# A minibinder against a bacterial phytanoyl-CoA dioxygenase family protein

The binder covered a largely helical surface of this bacterial phytanoyl-CoA dioxygenase family protein, where exposed hydrophobic side chains lay among histidines and charged groups. It had 65 residues, arranged as two helices joined by a loop. All structures and binding effects described here were predicted by computation rather than measured.

Target sequence: MEQLDDPNKLLKEHISEFKTQGFTVFPKTFDETWMQRAREIFEETVNRIPYQEDTPPTNLINLIEHVPHHTLQAITVPKILDFAEAIIGPYVQLESITYRRIPSITKAEAAKQSKGGYHRDMFAFFPDDDVYHRPLLFNAIVYLQDLTDETGPLRVIPGSHMQALSIPRENTTTYPEEKIIYLKSGDVVMFHCSMLHAGSPNISGKPRYIYIITYNHSWLKYRGNYNGPNAQTIIEFARKEKNRRLLRLLGEDDLLFNRANSGYQLPDEQMWKRWIDEDRQYMEAHS

Starting binder: DDDDDDDDEIEEIKRDLANAKMLLKLLKYLDEKGNGDGLGSDSQEAIEEIKEKIEELEEKLEEKQ

The two are predicted to dock like this:
Amino acid sequence: MEQLDDPNKLLKEHISEFKTQGFTVFPKTFDETWMQRAREIFEETVNRIPYQEDTPPTNLINLIEHVPHHTLQAITVPKILDFAEAIIGPYVQLESITYRRIPSITKAEAAKQSKGGYHRDMFAFFPDDDVYHRPLLFNAIVYLQDLTDETGPLRVIPGSHMQALSIPRENTTTYPEEKIIYLKSGDVVMFHCSMLHAGSPNISGKPRYIYIITYNHSWLKYRGNYNGPNAQTIIEFARKEKNRRLLRLLGEDDLLFNRANSGYQLPDEQMWKRWIDEDRQYMEAHS
Amino acid sequence: DDDDDDDDEIEEIKRDLANAKMLLKLLKYLDEKGNGDGLGSDSQEAIEEIKEKIEELEEKLEEKQ
Repeated sequence: MEQLDDPNKLLKEHISEFKTQGFTVFPKTFDETWMQRAREIFEETVNRIPYQEDTPPTNLINLIEHVPHHTLQAITVPKILDFAEAIIGPYVQLESITYRRIPSITKAEAAKQSKGGYHRDMFAFFPDDDVYHRPLLFNAIVYLQDLTDETGPLRVIPGSHMQALSIPRENTTTYPEEKIIYLKSGDVVMFHCSMLHAGSPNISGKPRYIYIITYNHSWLKYRGNYNGPNAQTIIEFARKEKNRRLLRLLGEDDLLFNRANSGYQLPDEQMWKRWIDEDRQYMEAHS
Repeated sequence: DDDDDDDDEIEEIKRDLANAKMLLKLLKYLDEKGNGDGLGSDSQEAIEEIKEKIEELEEKLEEKQ
């Protein structure tokens, strides 16, 4: 029985797991109808986009512009955004969303790949032993098929976001603490940017599809494209509806300066709760 | 504590319901602006799915109250 797939697990338990082991799993976050449509969208969208010689066919970006109705459902999951606010505060930004197709390779080809492959994400600071640091960003990865040994499971080193552990250049090191994450289609794994993790090759004979959704602080840069007409329509909607959470997701905000120096007044979690409550009251009072 | 768990569950339903209502409004707003990608069936499927989700959540909330 997998404790990682417990649909009754409370948000506070997810937060505790993330802080202690560097990751947590939200089970059955997306239903089968959405998942079935998600698997179709990659191939349909790829067929509409002109390819340059150097453009790889394995990644889709700019999803808000290509498939906004579908994408909005993925990036606005309330439980995930509540989780993000608990981990990094109320200034949550969608740093990027990428839809990837990982093709199947042969067992022989997979055997040629490096065994290690562990890394930390995007400018993550090097950890201090036994010290938890608020992440600069975290990933929410949606798997559109079951993760098995054949489809290529995620490998993680639990607690490595609090271990000053170097990664050798050859990157062939294996770790006895490694945990292999087997997930069901529609589960979401959330992990700290400083946690050591690695993918595995796909040898299943079928493509593996994943969404990689990255959230960071809204005062940091983002890789998304929010200048297109669909993103701008969403921003306009967020302003009209007084929806600060949605506004910040797309790289806009309206209270950052006014709140920037309040960190010395109360512990962060208490200040964050106050700001979250104020933002909700602001939206509800005008709806 | 069972009372804490019930309060957390009701609050989660209310937040999911509020989000689903926001999404329905937003998806319709996108259609009105005509900026969609040309996969018109996707917008209708998404809108129908959200409507069904709203009904489901409203029923759950009534059962808990």

Each candidate was made from the template, the best design so far, and compared with it. Substitutions, all in the binder, were carried forward only when a candidate ranked higher.

## L26M, D31N, K33H and D42F

This candidate ranked lower than the starting design. Leu26 had rested against the target's Leu72, Ile234 and Phe237; methionine exchanged Ile234 for Leu246. Asn31 preserved a hydrogen bond to target His69, while His33 scarcely reached Thr233. Phe42 traded a salt bridge with target Arg37 for packing against Arg37, Ile41 and Glu44. No single substitution could be blamed.

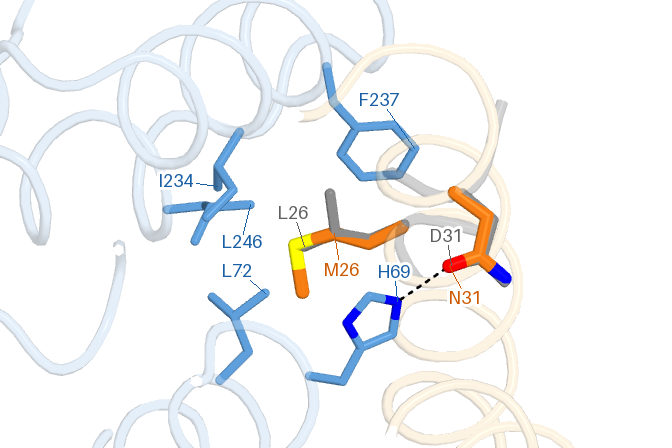
L26M and D31N near target His69, Leu72, Ile234 and Phe237, with old side chains gray, new ones orange and target residues blue. Only one of the repeated predictions is pictured each time, with dashes for its possible hydrogen bonds; the text follows the consensus of the predictions, so the two can differ.

## D16L, K25I, L27E and S43D

Predicted affinity fell sharply with these substitutions. The complex could not be modelled reliably, so only the former contacts offered clues. Lys25 had paired with target Glu241 and lain against Phe237, Leu27 and Ser43 had flanked target His69, and Asp16 had been peripheral. Placing two carboxylates around one histidine may have been costly.

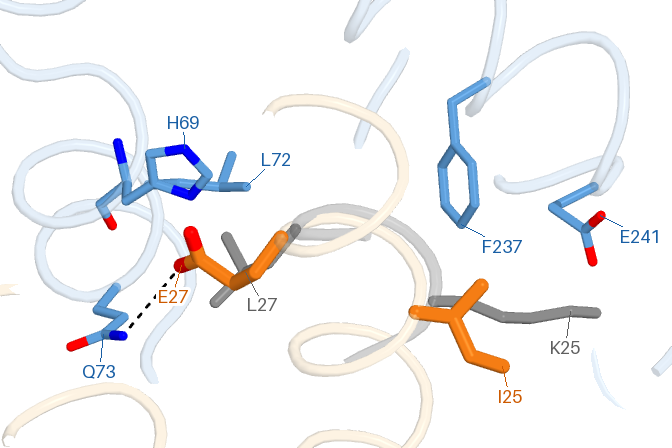
L27E and K25I with target His69, Leu72, Gln73, Phe237 and Glu241.

## K25E, N35G, L39K and D42S

The set was predicted to be tolerated, without gain. Glu25 still touched target Phe237 but lost the salt bridge to Glu241. Gly35 gave up the target's Pro229 and Thr233, and Lys39 and Ser42 let go of its Arg48 and Arg37, respectively. These contacts apparently contributed little in this template.

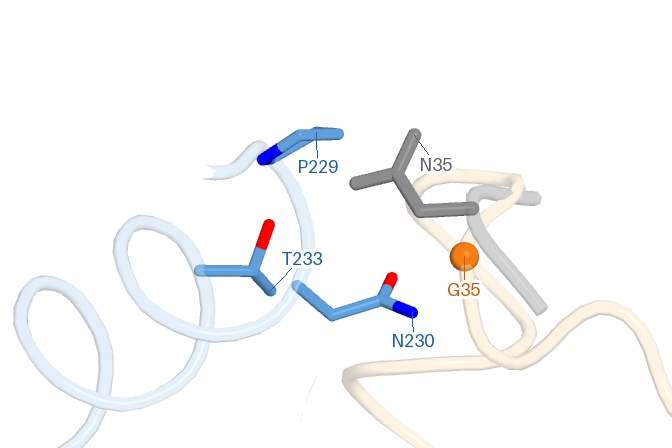
N35G beside target Pro229, Asn230 and Thr233.

## S43D, E49R and I50V

The ranking was essentially unchanged. Asp43 added a hydrogen bond to target His69, so a carboxylate was acceptable here when Leu27 remained. Arg49 removed a like-charge pairing with target Asp31 but formed no firm contact, and the shorter Val50 drew back from target Gln73.

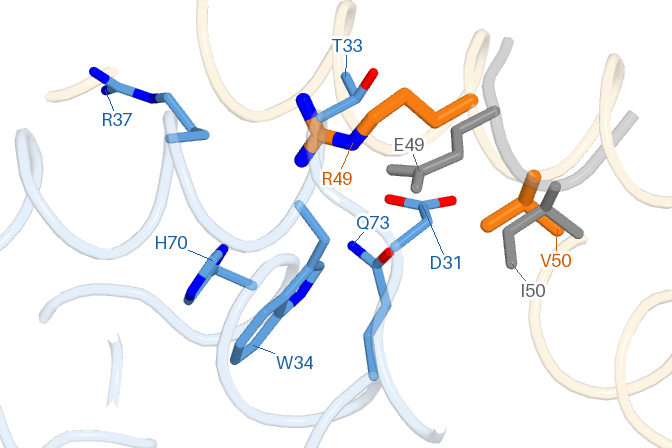
E49R and I50V near target Asp31, Thr33, Trp34 and Gln73.

## R15K, Y29F and E49Y

These substitutions were computed to be favorable, and the candidate became the template. Lys15 kept the salt bridge to target Asp82. Phe29 lost a hydrogen bond to target Glu236 but packed against it, Thr233 and Phe237.

Tyr49 replaced a repulsive charge with a hydrogen bond to target Asp31 and laid its ring against Thr33 and Trp34. Binder Lys53 also paired with that aspartate. Tyrosine thus supplied contacts that arginine had not, a plausible but unisolated source of the gain.

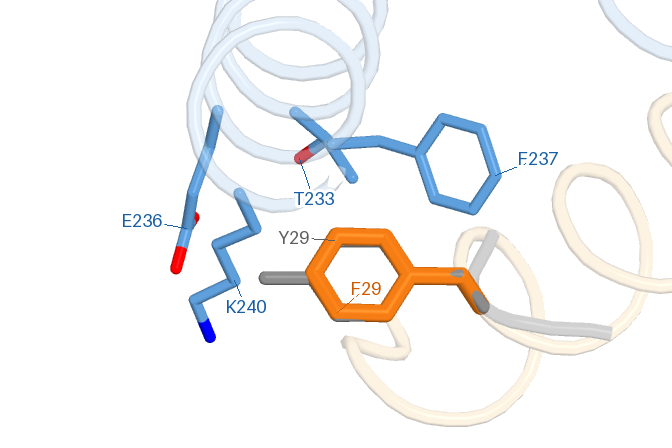
Y29F among target Thr233, Glu236, Phe237 and Lys240.

## L23G, K25M and G36R

The combination was predicted to be severely damaging. Gly23 abandoned leucine's packing against target Leu72 and Gln73, and binder Asn19 lost its hydrogen bond to the backbone of target Thr76. Met25 lost the Glu241 salt bridge, while Arg36, like glycine, only grazed target Asn230. Since that salt bridge had been dispensable earlier, suspicion fell on Gly23, which both removed hydrophobic surface and was likely to weaken the helix.

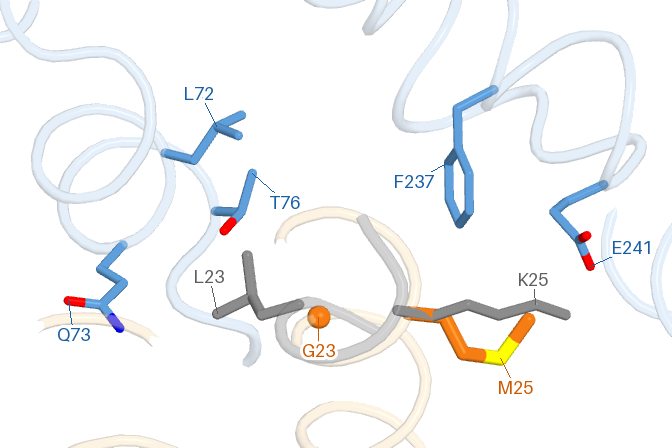
K25M and L23G with target Leu72, Gln73, Thr76, Phe237 and Glu241.

## L27Y, D37S, G38V and D42E

Predicted affinity rose, and all four substitutions entered the template. Tyr27 extended leucine's contact with target His69 to Leu72 and hydrogen-bonded to Gln73. Ser37 exchanged packing on target Pro68 for a hydrogen bond to the backbone of His66. Val38 bonded backbone to backbone with that histidine and packed against target Arg48 and Ile49, which glycine had been unable to do.

Where Asp42 had only brushed target Arg37, Glu42 hydrogen-bonded to the backbone of His69 and His70. Backbone NH groups near the start of a helix generally suit a carboxylate. The four substitutions shared the credit.

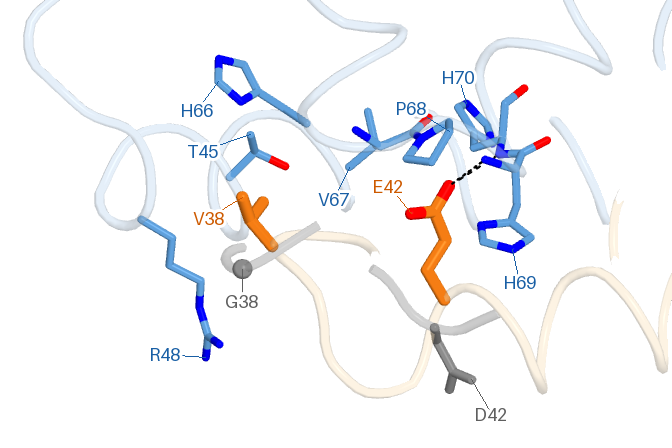
D42E and G38V near target Arg48, His66, Val67, His69 and His70.

## D5I, D8E and L30M

This candidate ranked level with the template. Ile5 reached target Asn8, and Glu8 added packing and a hydrogen bond with target Leu11. Met30 kept leucine's contacts with target Pro68 and His69 but shifted from Asn230 and Thr233 toward Leu72. A flexible hydrophobic side chain seemed an adequate replacement.

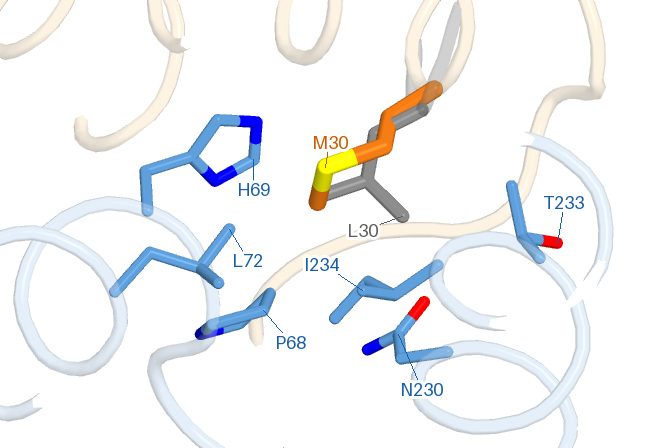
L30M amid target Pro68, His69, Leu72, Asn230 and Thr233.

## N19D, Y27I, L39A and E42A

Together these were computed to be unfavorable. Asp19 exchanged the hydrogen bond to target Thr76 for a salt bridge with Arg280. Ile27 retained only packing on target His69, Ala39 largely withdrew from Ile41, Glu44 and Val67, and Ala42 lost the bonds to the target backbone. The new salt bridge apparently could not offset the loosening around His69.

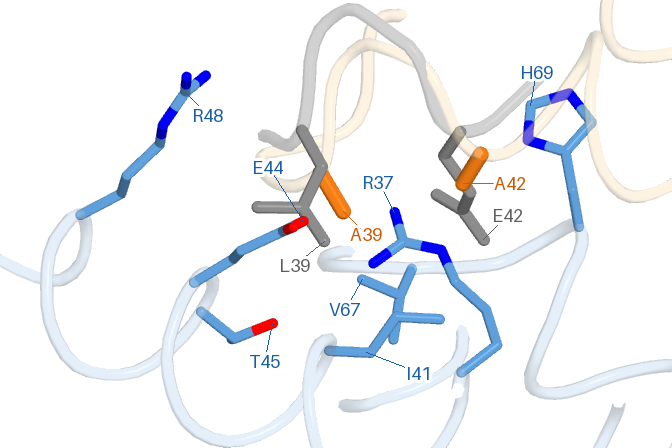
L39A and E42A facing target Ile41, Glu44, Val67 and His69.

## D7M, D31E, G36K and S43A

Predicted affinity held steady. Position 7 stayed clear of the target, and Lys36 preserved glycine's backbone hydrogen bond to target Asn230. Glu31 and Ala43 each lost a hydrogen bond to target His69, although alanine still packed there. Neither bond appeared essential.

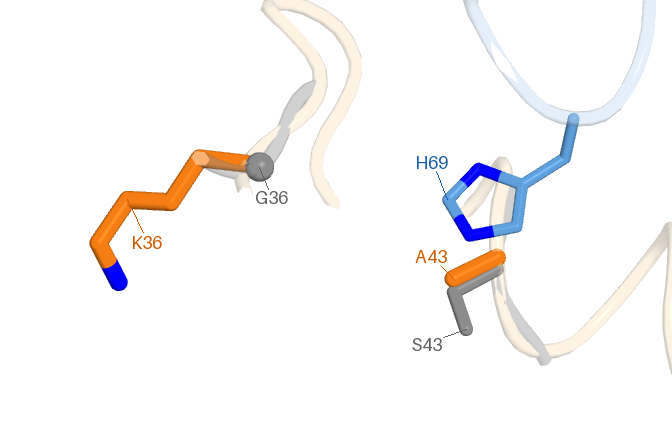
G36K and S43A with target His69.

## L23D, L30H, G34N and A46P

This candidate ranked far below the template. Asp23 scarcely touched target Leu72 and Gln73, having put a charge where leucine had packed. His30 kept leucine's partners and added hydrogen bonds to target His69 and Asn230, though burying a polar ring may have carried a cost. Asn34 lost glycine's faint contacts. Pro46 still met target His69 but could have strained the second helix.

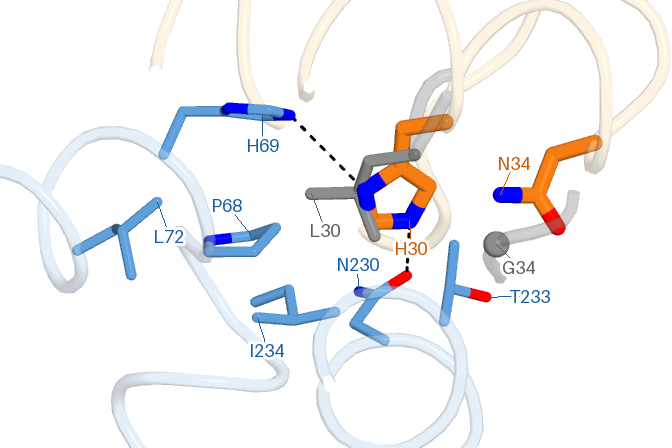
L30H and G34N near target Pro68, His69, Asn230 and Thr233.

## K15R, D16E, E42Q and Y49F

Predicted affinity fell. Arg15 maintained the salt bridge to target Asp82, and position 16 remained marginal. Neutral Gln42 lost the hydrogen bonds to the target's His69 and His70 backbone. Phe49 kept most of tyrosine's packing but, lacking the hydroxyl, lost target Asp31. Either polar loss, or both, could explain the decline.

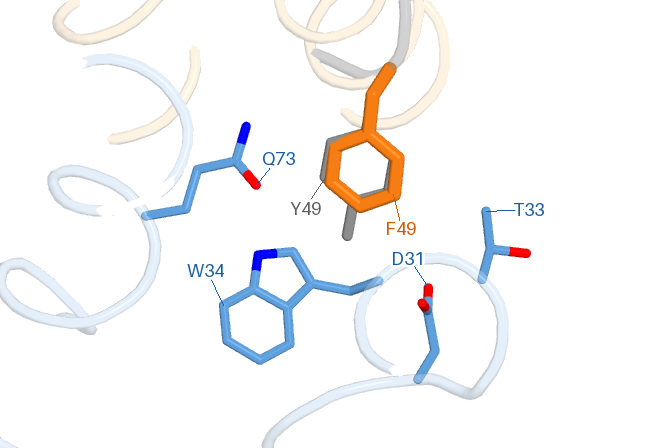
Y49F beside target Asp31, Thr33, Trp34 and Gln73.

## D8E, L30M and S43A

The three were predicted to be tolerated, leaving the template in place. Glu8 again bonded to the backbone of target Leu11. Met30 retained only Pro68 and His69 of leucine's target partners, and Ala43 packed on His69 without serine's hydrogen bond. Nonpolar contact apparently sufficed at positions 30 and 43.

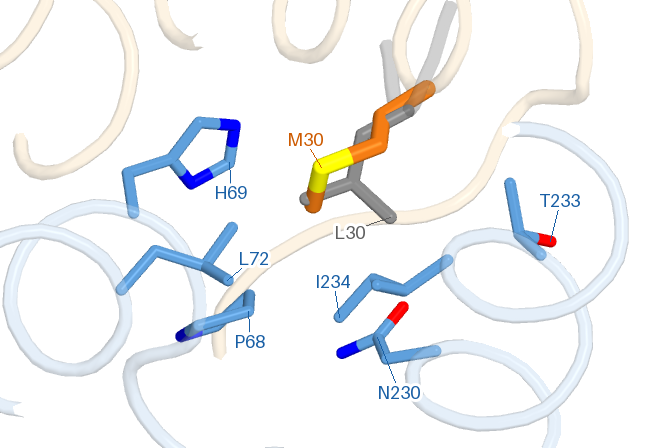
L30M with target Pro68, His69, Asn230 and Thr233.

## D5I, D8E and G36K

No appreciable change in rank followed. Ile5, replacing an unengaged aspartate, packed on target Leu10, and Glu8 extended to Leu11. Lys36 again held target Asn230 through its own backbone. Extra contacts at the binder's N-terminus seemed to count for little.

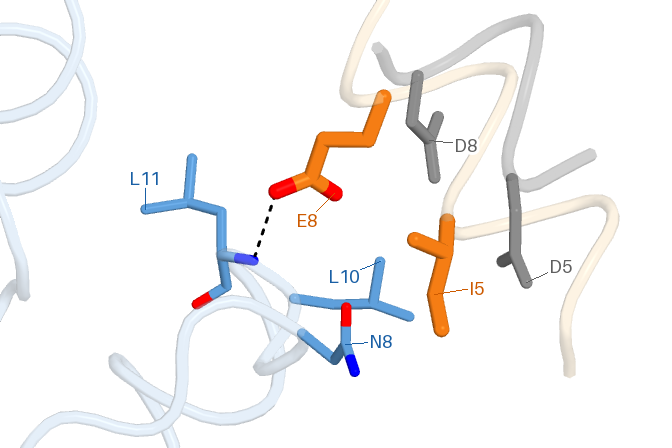
D8E and D5I beside target Asn8, Leu10 and Leu11.

## L23A, L30V, D31E and G36R

These substitutions were computed to be strongly unfavorable. Ala23 no longer reached target Leu72 or Gln73, and Val30 lost nearly all of leucine's packing, just grazing Thr233. Glu31 and Arg36 lost their hydrogen bonds to target His69 and Asn230, respectively. D31E had been tolerated before, and alanine favors helices, so lost hydrophobic packing was a likely cause, although Arg36 could not be excluded.

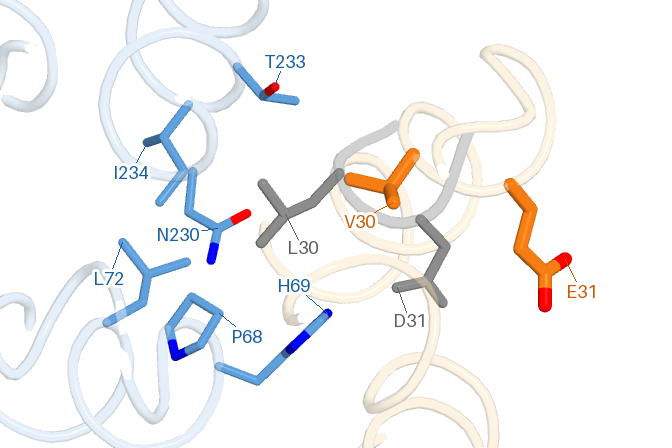
L30V and D31E near target Pro68, His69, Asn230 and Thr233.

## N35A, G36K and E42D

The candidate ranked alongside the template. Ala35 surrendered packing on target Pro229 and a hydrogen bond to Asn230, while Lys36 kept its own bond to Asn230. Asp42 preserved glutamate's hydrogen bonds to the target's His69 and His70 backbone. Set against alanine and glutamine, this suggested that charge mattered more than length in this template.

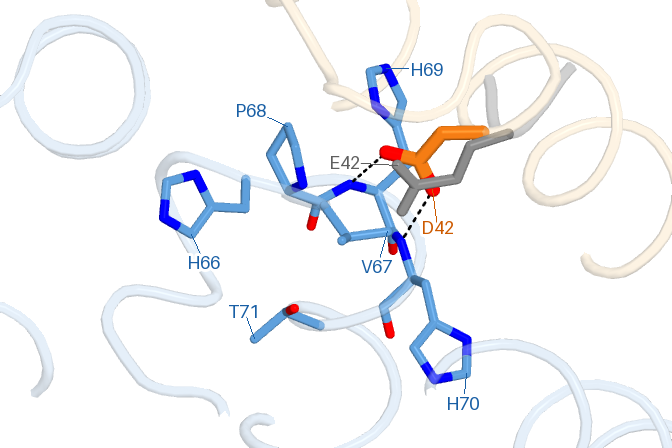
E42D against target Val67, Pro68, His69 and His70.

## The final design

The highest-ranked design differed from the start by R15K, L27Y, Y29F, D37S, G38V, D42E and E49Y, and its interface was predicted with confidence.

Final binder: DDDDDDDDEIEEIKKDLANAKMLLKLYKFLDEKGNGSVLGSESQEAIEYIKEKIEELEEKLEEKQ

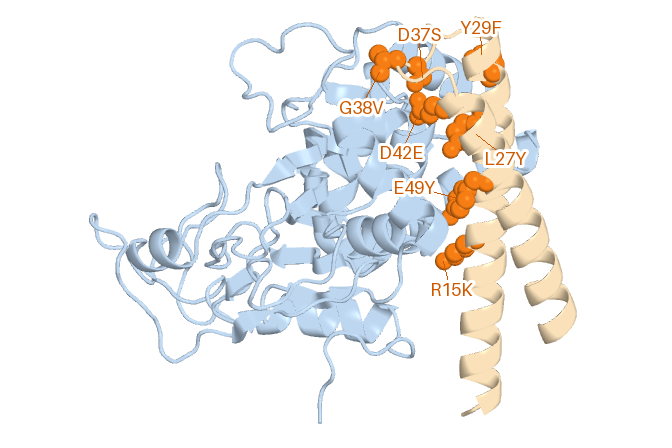
The final complex, with the target pale blue, the binder pale orange and side chains that differ from the start as orange spheres.

## What the target asked of a binder

The predictions favored a hydrophobic face on the first helix, with Leu23, Leu26 and Phe29 covering the target's Leu72, Ile234 and Phe237, and leucine or methionine at position 30 against its Pro68 and His69. Every candidate that replaced Leu23 ranked far lower, although each carried other substitutions.

Around the target's His66 to Gln73, the favored binder offered Tyr27, a loop with Ser37, Val38 and Leu39, and a carboxylate at position 42 for the target backbone. Tyr49 suited the target's Asp31 and Trp34 by combining a hydroxyl with a ring, and Lys15 complemented its Asp82. Binder positions 5, 7, 8, 31, 35 and 43 accepted some variation.

The predictions argued against small or charged residues at position 23, neutralizing position 42 once it engaged the backbone, and removing either tyrosine's hydroxyl. Valine or histidine at 30, arginine at 36 and proline at 46 were also suspect, although each appeared only alongside the loss of Leu23.